Engineer: The target is a bacterial acylphosphatase, with this sequence: MKRMQVFFSGRVQGVGFRFTAERLARRFEVTGFVRNLEDGRVEVVAEGEEPELVRFLTAIRESGMKYHIENVETKWTEPVGTFRKFGINY

The starting design is a 94-residue minibinder: GDFDPNYDYKLLGKSITPHIFKHPDDPKKLILGIERAKTYLVTDKKTGKQTILTESKTKHYDFPKSDLKKGLKFVKKLIKANKKKADVSFRLSV

Modelled complex:
């Protein structure tokens, strides 16, 4: 079990980013959430096995959102273990 | 400006990933994305806990599909200039 916290910057809000991340998450054994931040970034927090998390992050970055993403910051953190699914938080 | 004085940052590596792919909105155009990334081992000075931080920035340039050969020449020069300083991997998705 690992946890990643990822911040996406660029033209990432209002372009279907959160729905894209949620749809992609269904292809992987991951839990967590995606949300818009007030500073214009999108935050993804995900827990799962490290290979699944890496593949999930790669899928987001190679998606139709690719051209919108200008910066990505990824932090590996301690798992919390409270998520039951992957969803959109507001 | 992203470094926090409560943490130590040790650079583990750098990468440069040029990628040429189809423009999502214009079938006559391609995109060259140049991703530059750094990976750090981050140590909390107080607790000694360690995490991995990866930061990347990508610049995107659109260009006509008819200029693909010029784009490939540019990428070849970019790779040659950087192969000793960073991990370099080129991707072409057209």

Analyst: All structures and binding effects here are computed estimates, untested by experiment.

Engineer: Does L53P make the binder less effective at binding the target?

Analyst: Yes, it is predicted to be less effective, so the starting design remains the running best. L53 lies in the binder's third strand, against target E73 and K75, and its neighbors pair backbone to backbone with a target strand. With proline, no reliable bound arrangement emerges. Proline lacks an amide hydrogen and restricts the backbone, so it probably distorts that pairing.

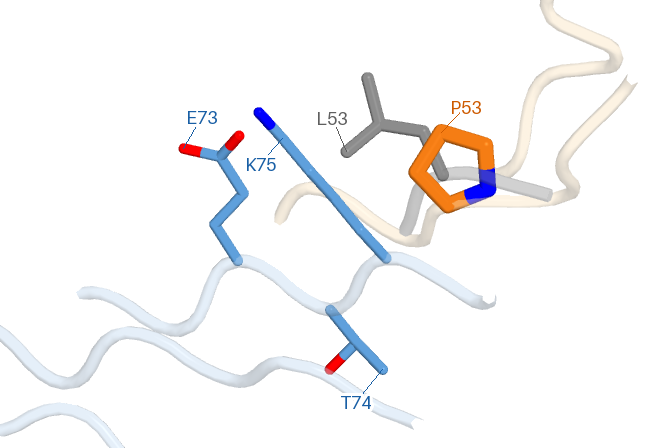
L53P is overlaid on the earlier design's pose beside target E73, T74 and K75, with the old side chain gray, the new one orange and target residues blue. Here and below, any dashes link polar atoms that lie close in one sampled model; only those that persist from model to model count as bonds in the text.

Engineer: How does predicted affinity change with T51F?

Analyst: It rises, and this variant becomes the running best. T51, in the binder's third strand, only grazes target W76, whereas phenylalanine rests against target K75 and T77. The large ring plausibly covers nonpolar parts of those side chains that threonine cannot reach.

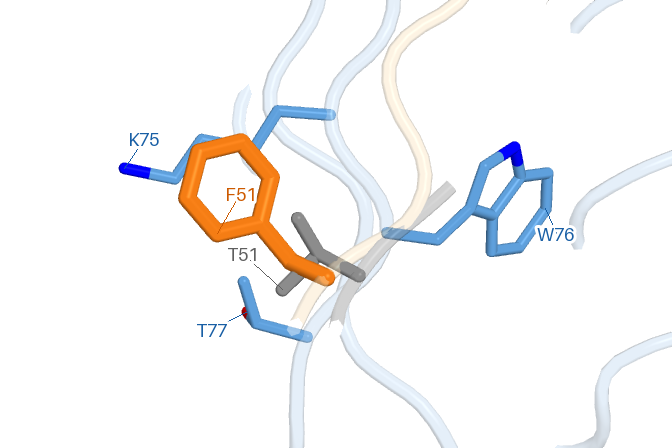
T51F is shown with target K75, W76 and T77.

Engineer: Is binding impaired by L53K?

Analyst: No, predicted binding is preserved, but with no clear gain, leucine stays. Lysine lies against target E73 as leucine does and adds a salt bridge to it. Pairing charges at a surface means partly stripping them of water, which may cancel the benefit.

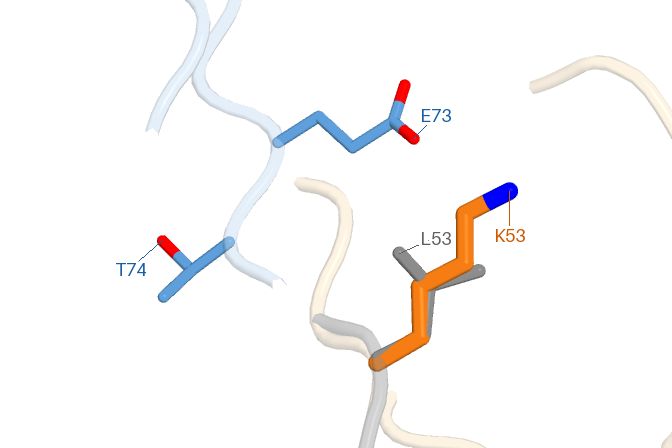
L53K is shown beside target E73 and T74.

Engineer: Does the F21Q variant bind less well than the running best?

Analyst: Yes, far less well in the prediction, and it is set aside. F21, in the binder's first strand, presses against target K66, while the glutamine variant has no dependable placement on the target. Lysine has a long hydrocarbon stem, and a flat ring likely supports it much better than a flexible, polar amide.

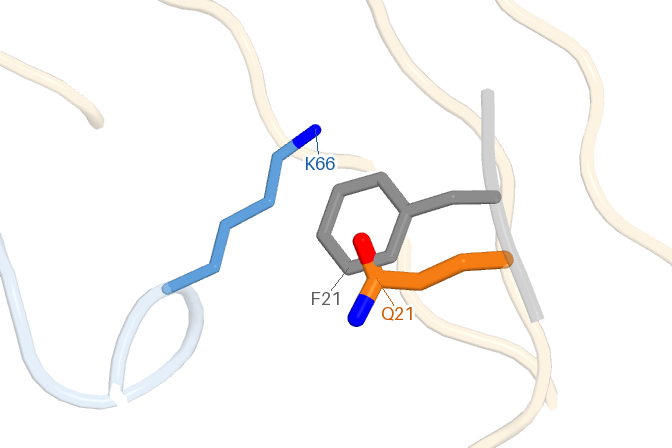
F21Q is shown with target K66.

Engineer: Does K57L render the binder less effective?

Analyst: Yes, modeled binding is weaker, so lysine stays. K57, in the binder's third strand, only brushes target E70 and N71. The leucine variant cannot be placed with confidence, and such light contacts don't explain the loss. A longer-range attraction between lysine and the acidic target E70 is one possibility.

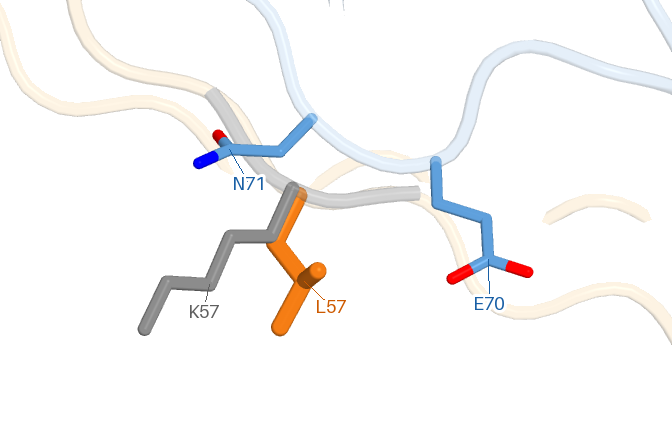
K57L appears beside target E70 and N71.

Engineer: Describe the change in predicted affinity from T54S.

Analyst: Predicted affinity rises, and the mutation is carried forward. Both threonine and serine at this third-strand position form a backbone hydrogen bond with target T74. Serine keeps the hydroxyl and drops a methyl group, but the unchanged contact leaves the gain unexplained.

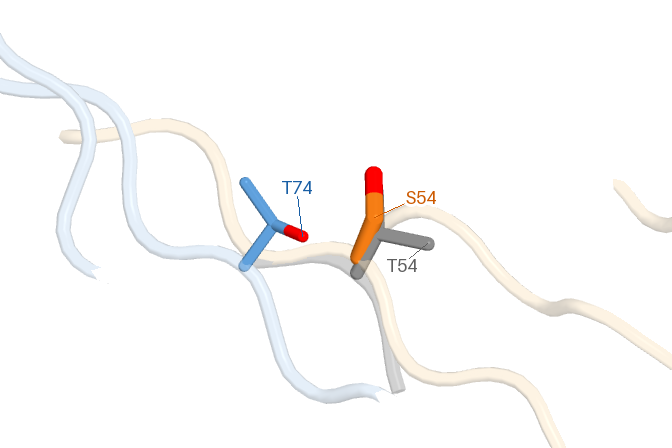
T54S is shown with target T74.

Engineer: Is binding impaired by K22W together with R91N?

Analyst: Yes, it is predicted to be impaired, and neither is kept. Position 22, in the binder's first strand, makes no lasting target contact as lysine or tryptophan. R91, in its fourth strand, forms a salt bridge with target E62 while sitting near the like charge of target K66, and asparagine loses both interactions. The lost bridge may outweigh the relief from repulsion, though the tryptophan could also contribute.

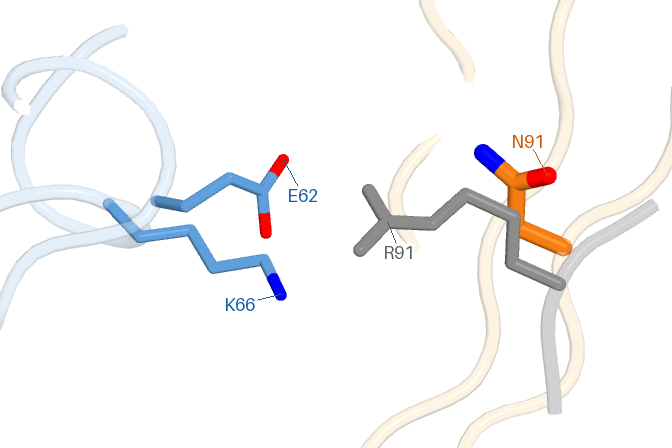
R91N is shown with target E62 and K66.

Engineer: Does the I31V variant bind the target less well than the running best?

Analyst: No, it is predicted to bind better and takes over as the running best. Valine, in the binder's second strand, touches target Y67 just as isoleucine does, but the surroundings change. Binder H23 now lies against Y67, binder D62 hydrogen-bonds to it, and binder H60 bonds to the backbone of target K66. K66 also loses its hydrogen bond with binder H19 and its closeness to the positive binder R91. The smaller side chain may let Y67 settle more snugly.

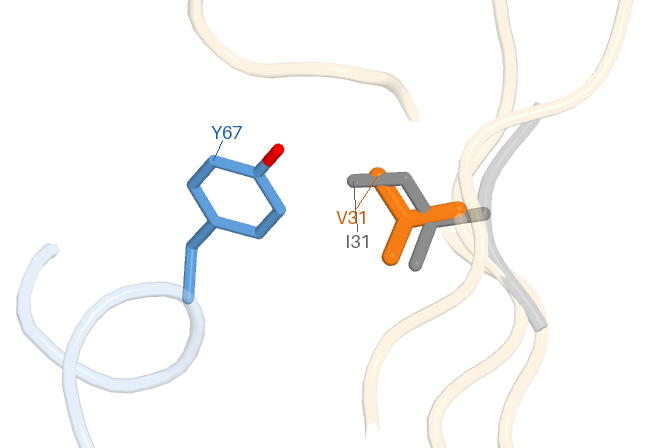
I31V appears beside target Y67.

Engineer: Does T58H make the binder less effective?

Analyst: No, it is expected to be about equally effective, so threonine stays. Histidine keeps this third-strand position's backbone bond with target E70 and lies along target I69 through V72, while binder E55 gains a hydrogen bond to target N71. However, binder F21 and H23 both lose contact with target Y67, so gains and losses may cancel.

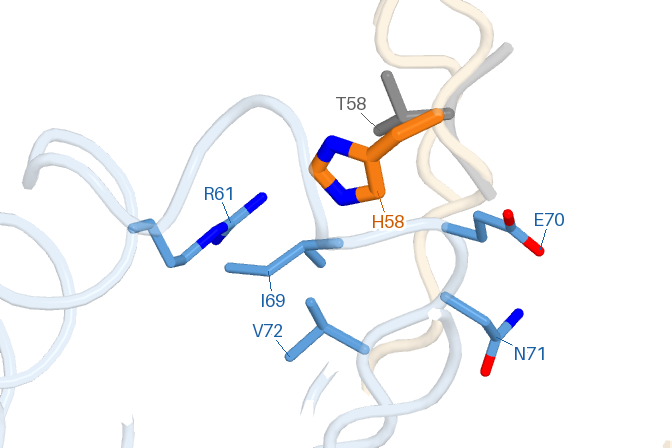
T58H is shown with target R61, I69, E70, N71 and V72.

Engineer: What happens to predicted affinity with T58K?

Analyst: It falls, and the running best is unchanged. Lysine retains the backbone bond to target E70 and adds a hydrogen bond to the backbone of target K66, but binder H23 comes away from target Y67. The new bond may not repay that loss and the cost of pinning down a long, charged side chain.

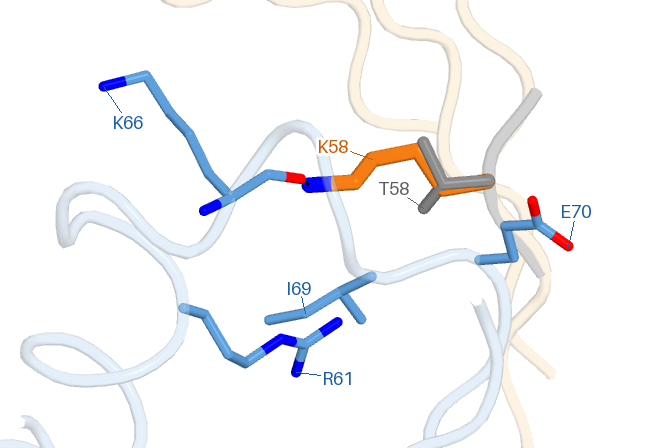
T58K is shown with target R61, K66, I69 and E70.

Engineer: Is binding impaired by combining E55K and S56A?

Analyst: Not at all; predicted binding is enhanced, and both third-strand mutations are kept. Binder E55 holds a negative charge near target E73, and lysine turns that repulsion into a salt bridge. Alanine gives up the hydrogen bond from binder S56 to target R61 but preserves the backbone pairing with target V72. Removing the charge clash is a plausible cause, although this variant cannot separate the two effects.

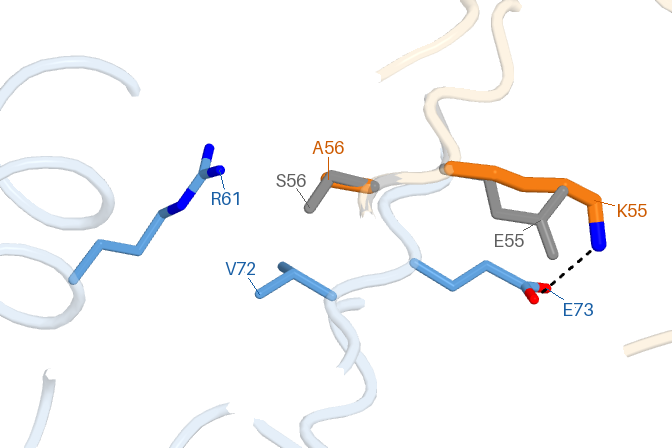
E55K and S56A appear with target R61, V72 and E73.

Engineer: Does the H60Y variant bind less well than the running best?

Analyst: Yes, less well as modeled, so histidine stays. H60, in the binder's third strand, hydrogen-bonds to the backbone of target K66 and leans on target Y67. Tyrosine does both, and also touches target I69 and bonds to its backbone. Elsewhere, binder H19 regains its bond to K66, but binder R91 moves close to that like charge, and binder F21 and H23 lose contact with Y67. The larger ring may disturb the fit around Y67.

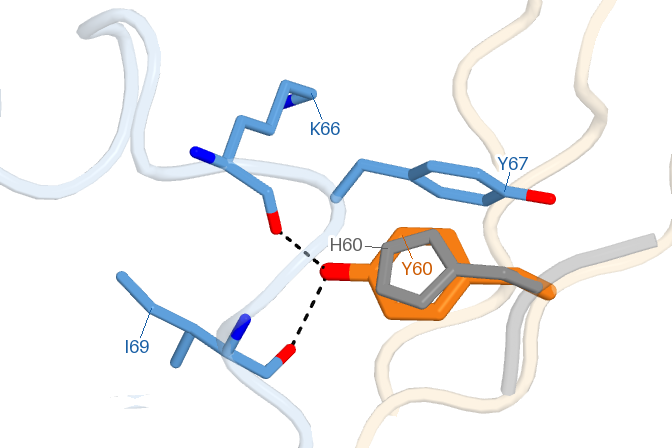
H60Y is shown with target K66, Y67 and I69.

Engineer: Does K55L render the binder less effective?

Analyst: No, it is about equally effective by prediction, and lysine is retained. Leucine replaces the salt bridge to target E73 with simple packing, and binder L53 loses touch with target K75. The bridge thus appears dispensable, which suggests that avoiding a negative charge here matters more than supplying a positive one.

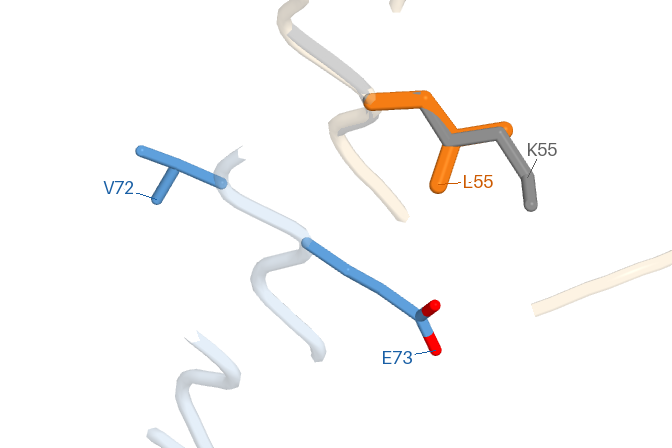
K55L appears beside target V72 and E73.

Engineer: Describe the change in predicted affinity from F21K.

Analyst: Predicted affinity falls sharply, and the mutation is dropped. In the running best, binder F21 contacts both target K66 and Y67. Lysine reaches only K66, and binder H23 also loses Y67, though binder K57 gains contact with target N71. A positive charge beside K66 may hurt, but neutral glutamine fares very badly too, so the missing aromatic ring is the likelier common cause.

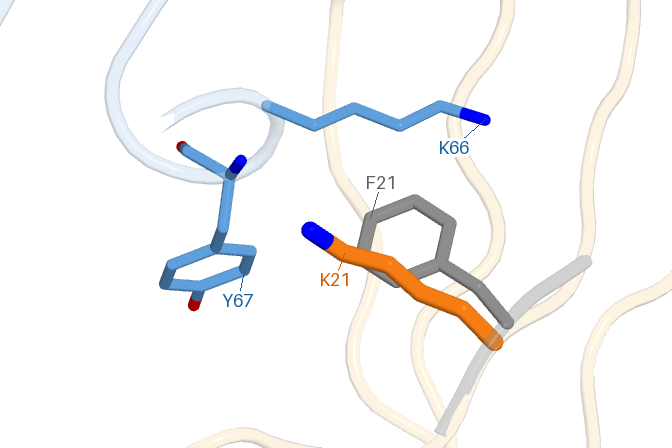
F21K is shown with target K66 and Y67.

Engineer: Is binding impaired by D62R?

Analyst: Yes, computed binding is impaired, so aspartate stays. D62, in the binder's third strand, hydrogen-bonds to target Y67, whereas arginine finds no stable partner on the target. Binder H60 also loses its bond to the backbone of target K66. A short carboxylate is well suited to accepting a bond from a tyrosine hydroxyl, a role that the long, positive arginine probably cannot fill.

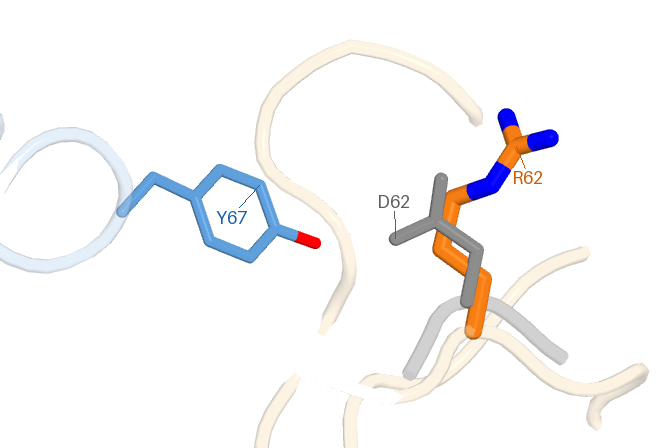
D62R appears beside target Y67.

Engineer: Does the variant with E35Q and L53E bind less well than the running best?

Analyst: Yes, it is predicted to bind less well, and neither mutation is kept. In the binder's second strand, E35Q reduces a salt bridge with target R61 to a hydrogen bond. L53E gives up packing against target E73 and K75 and puts a negative charge near E73. Both changes look unfavorable, and either could account for the drop.

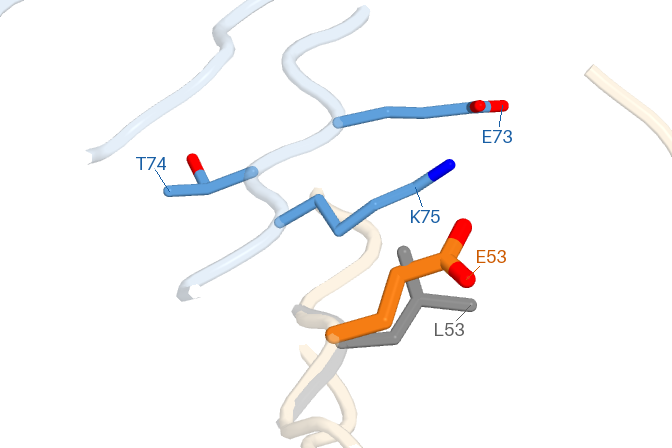
L53E is shown with target E73, T74 and K75.

Engineer: Do F21Y and T58I together make the binder less effective?

Analyst: No, the pair is predicted to make it more effective, and both join the running best. Tyrosine keeps an aromatic ring against target K66, though it lacks phenylalanine's contact with target Y67. Isoleucine preserves the backbone bond to target E70 and adds packing against E70 and N71, with a branched shape that suits a strand. Binder H19 also gains a hydrogen bond to K66, binder H60 bonds to the backbone of target I69, and binder D62 settles against Y67. Neither mutation can take the credit alone.

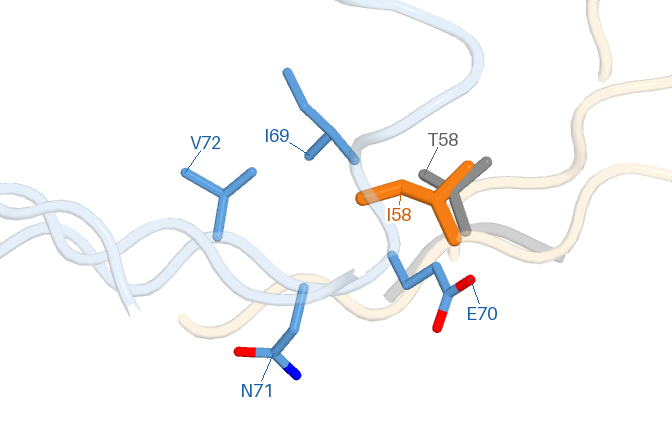
T58I is shown with target I69, E70, N71 and V72.

Engineer: How does predicted affinity change with H60I plus D62F?

Analyst: It falls steeply, so the running best stands. Binder H60 bonds to the backbone of target K66 and I69 and rests on target Y67, while isoleucine merely skims Y67 and I69. Phenylalanine at binder position 62 still touches Y67 but cannot make aspartate's hydrogen bond. Binder H23 and V31 lose their hold on Y67 too, though binder D25 gains a hydrogen bond to it. Together, the nonpolar replacements appear to dismantle a polar network.

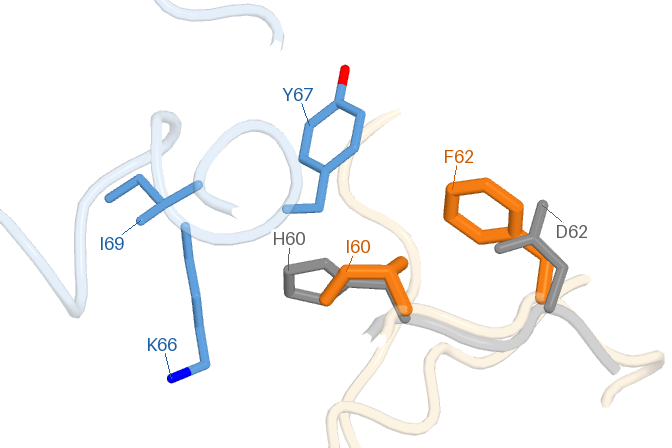
H60I and D62F appear with target K66, Y67 and I69.

Engineer: Which design is the best overall?

Analyst: The one carrying F21Y, I31V, T51F, T54S, E55K, S56A and T58I. It is predicted to bind far better than the starting design, and its interface is modeled with confidence.

Its sequence is: GDFDPNYDYKLLGKSITPHIYKHPDDPKKLVLGIERAKTYLVTDKKTGKQFILSKAKIKHYDFPKSDLKKGLKFVKKLIKANKKKADVSFRLSV

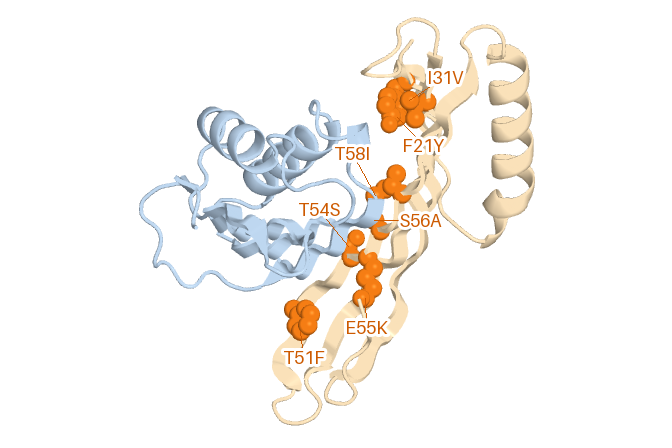
The whole final complex is shown with the target pale blue, the binder pale orange and the side chains that differ from the start as orange spheres.

Engineer: What does this target want from a binder?

Analyst: The predictions favor a strand that pairs with the target's own, joining the backbones of binder positions 52, 54, 56 and 58 to target W76, T74, V72 and E70. Along that binder strand, they favor phenylalanine at 51 to cover target K75 and T77, serine at 54, and lysine over leucine at 57. Either leucine or lysine serves at 53 and 55, beside target E73. Alanine at 56 and isoleucine at 58 fit as well, though each is supported only as part of a pair.

They also favor a close fit around target K66 and Y67. On the binder, that means an aromatic ring at 21, the smaller valine at 31, and hydrogen bonds from H60 and D62, with H19 and H23 adding contacts. Binder E35 and R91 supply opposite charges for target R61 and E62, although neither is varied alone.

The predictions argue against proline in the pairing strand, lysine at binder position 58 and, less directly, acidic residues facing target E73. The largest predicted losses come from replacing the binder's ring at 21 with a flexible polar side chain, or making both 60 and 62 nonpolar. Extra contacts alone are a poor guide, since larger residues at 58 or 60 can add them while loosening the fit around target Y67.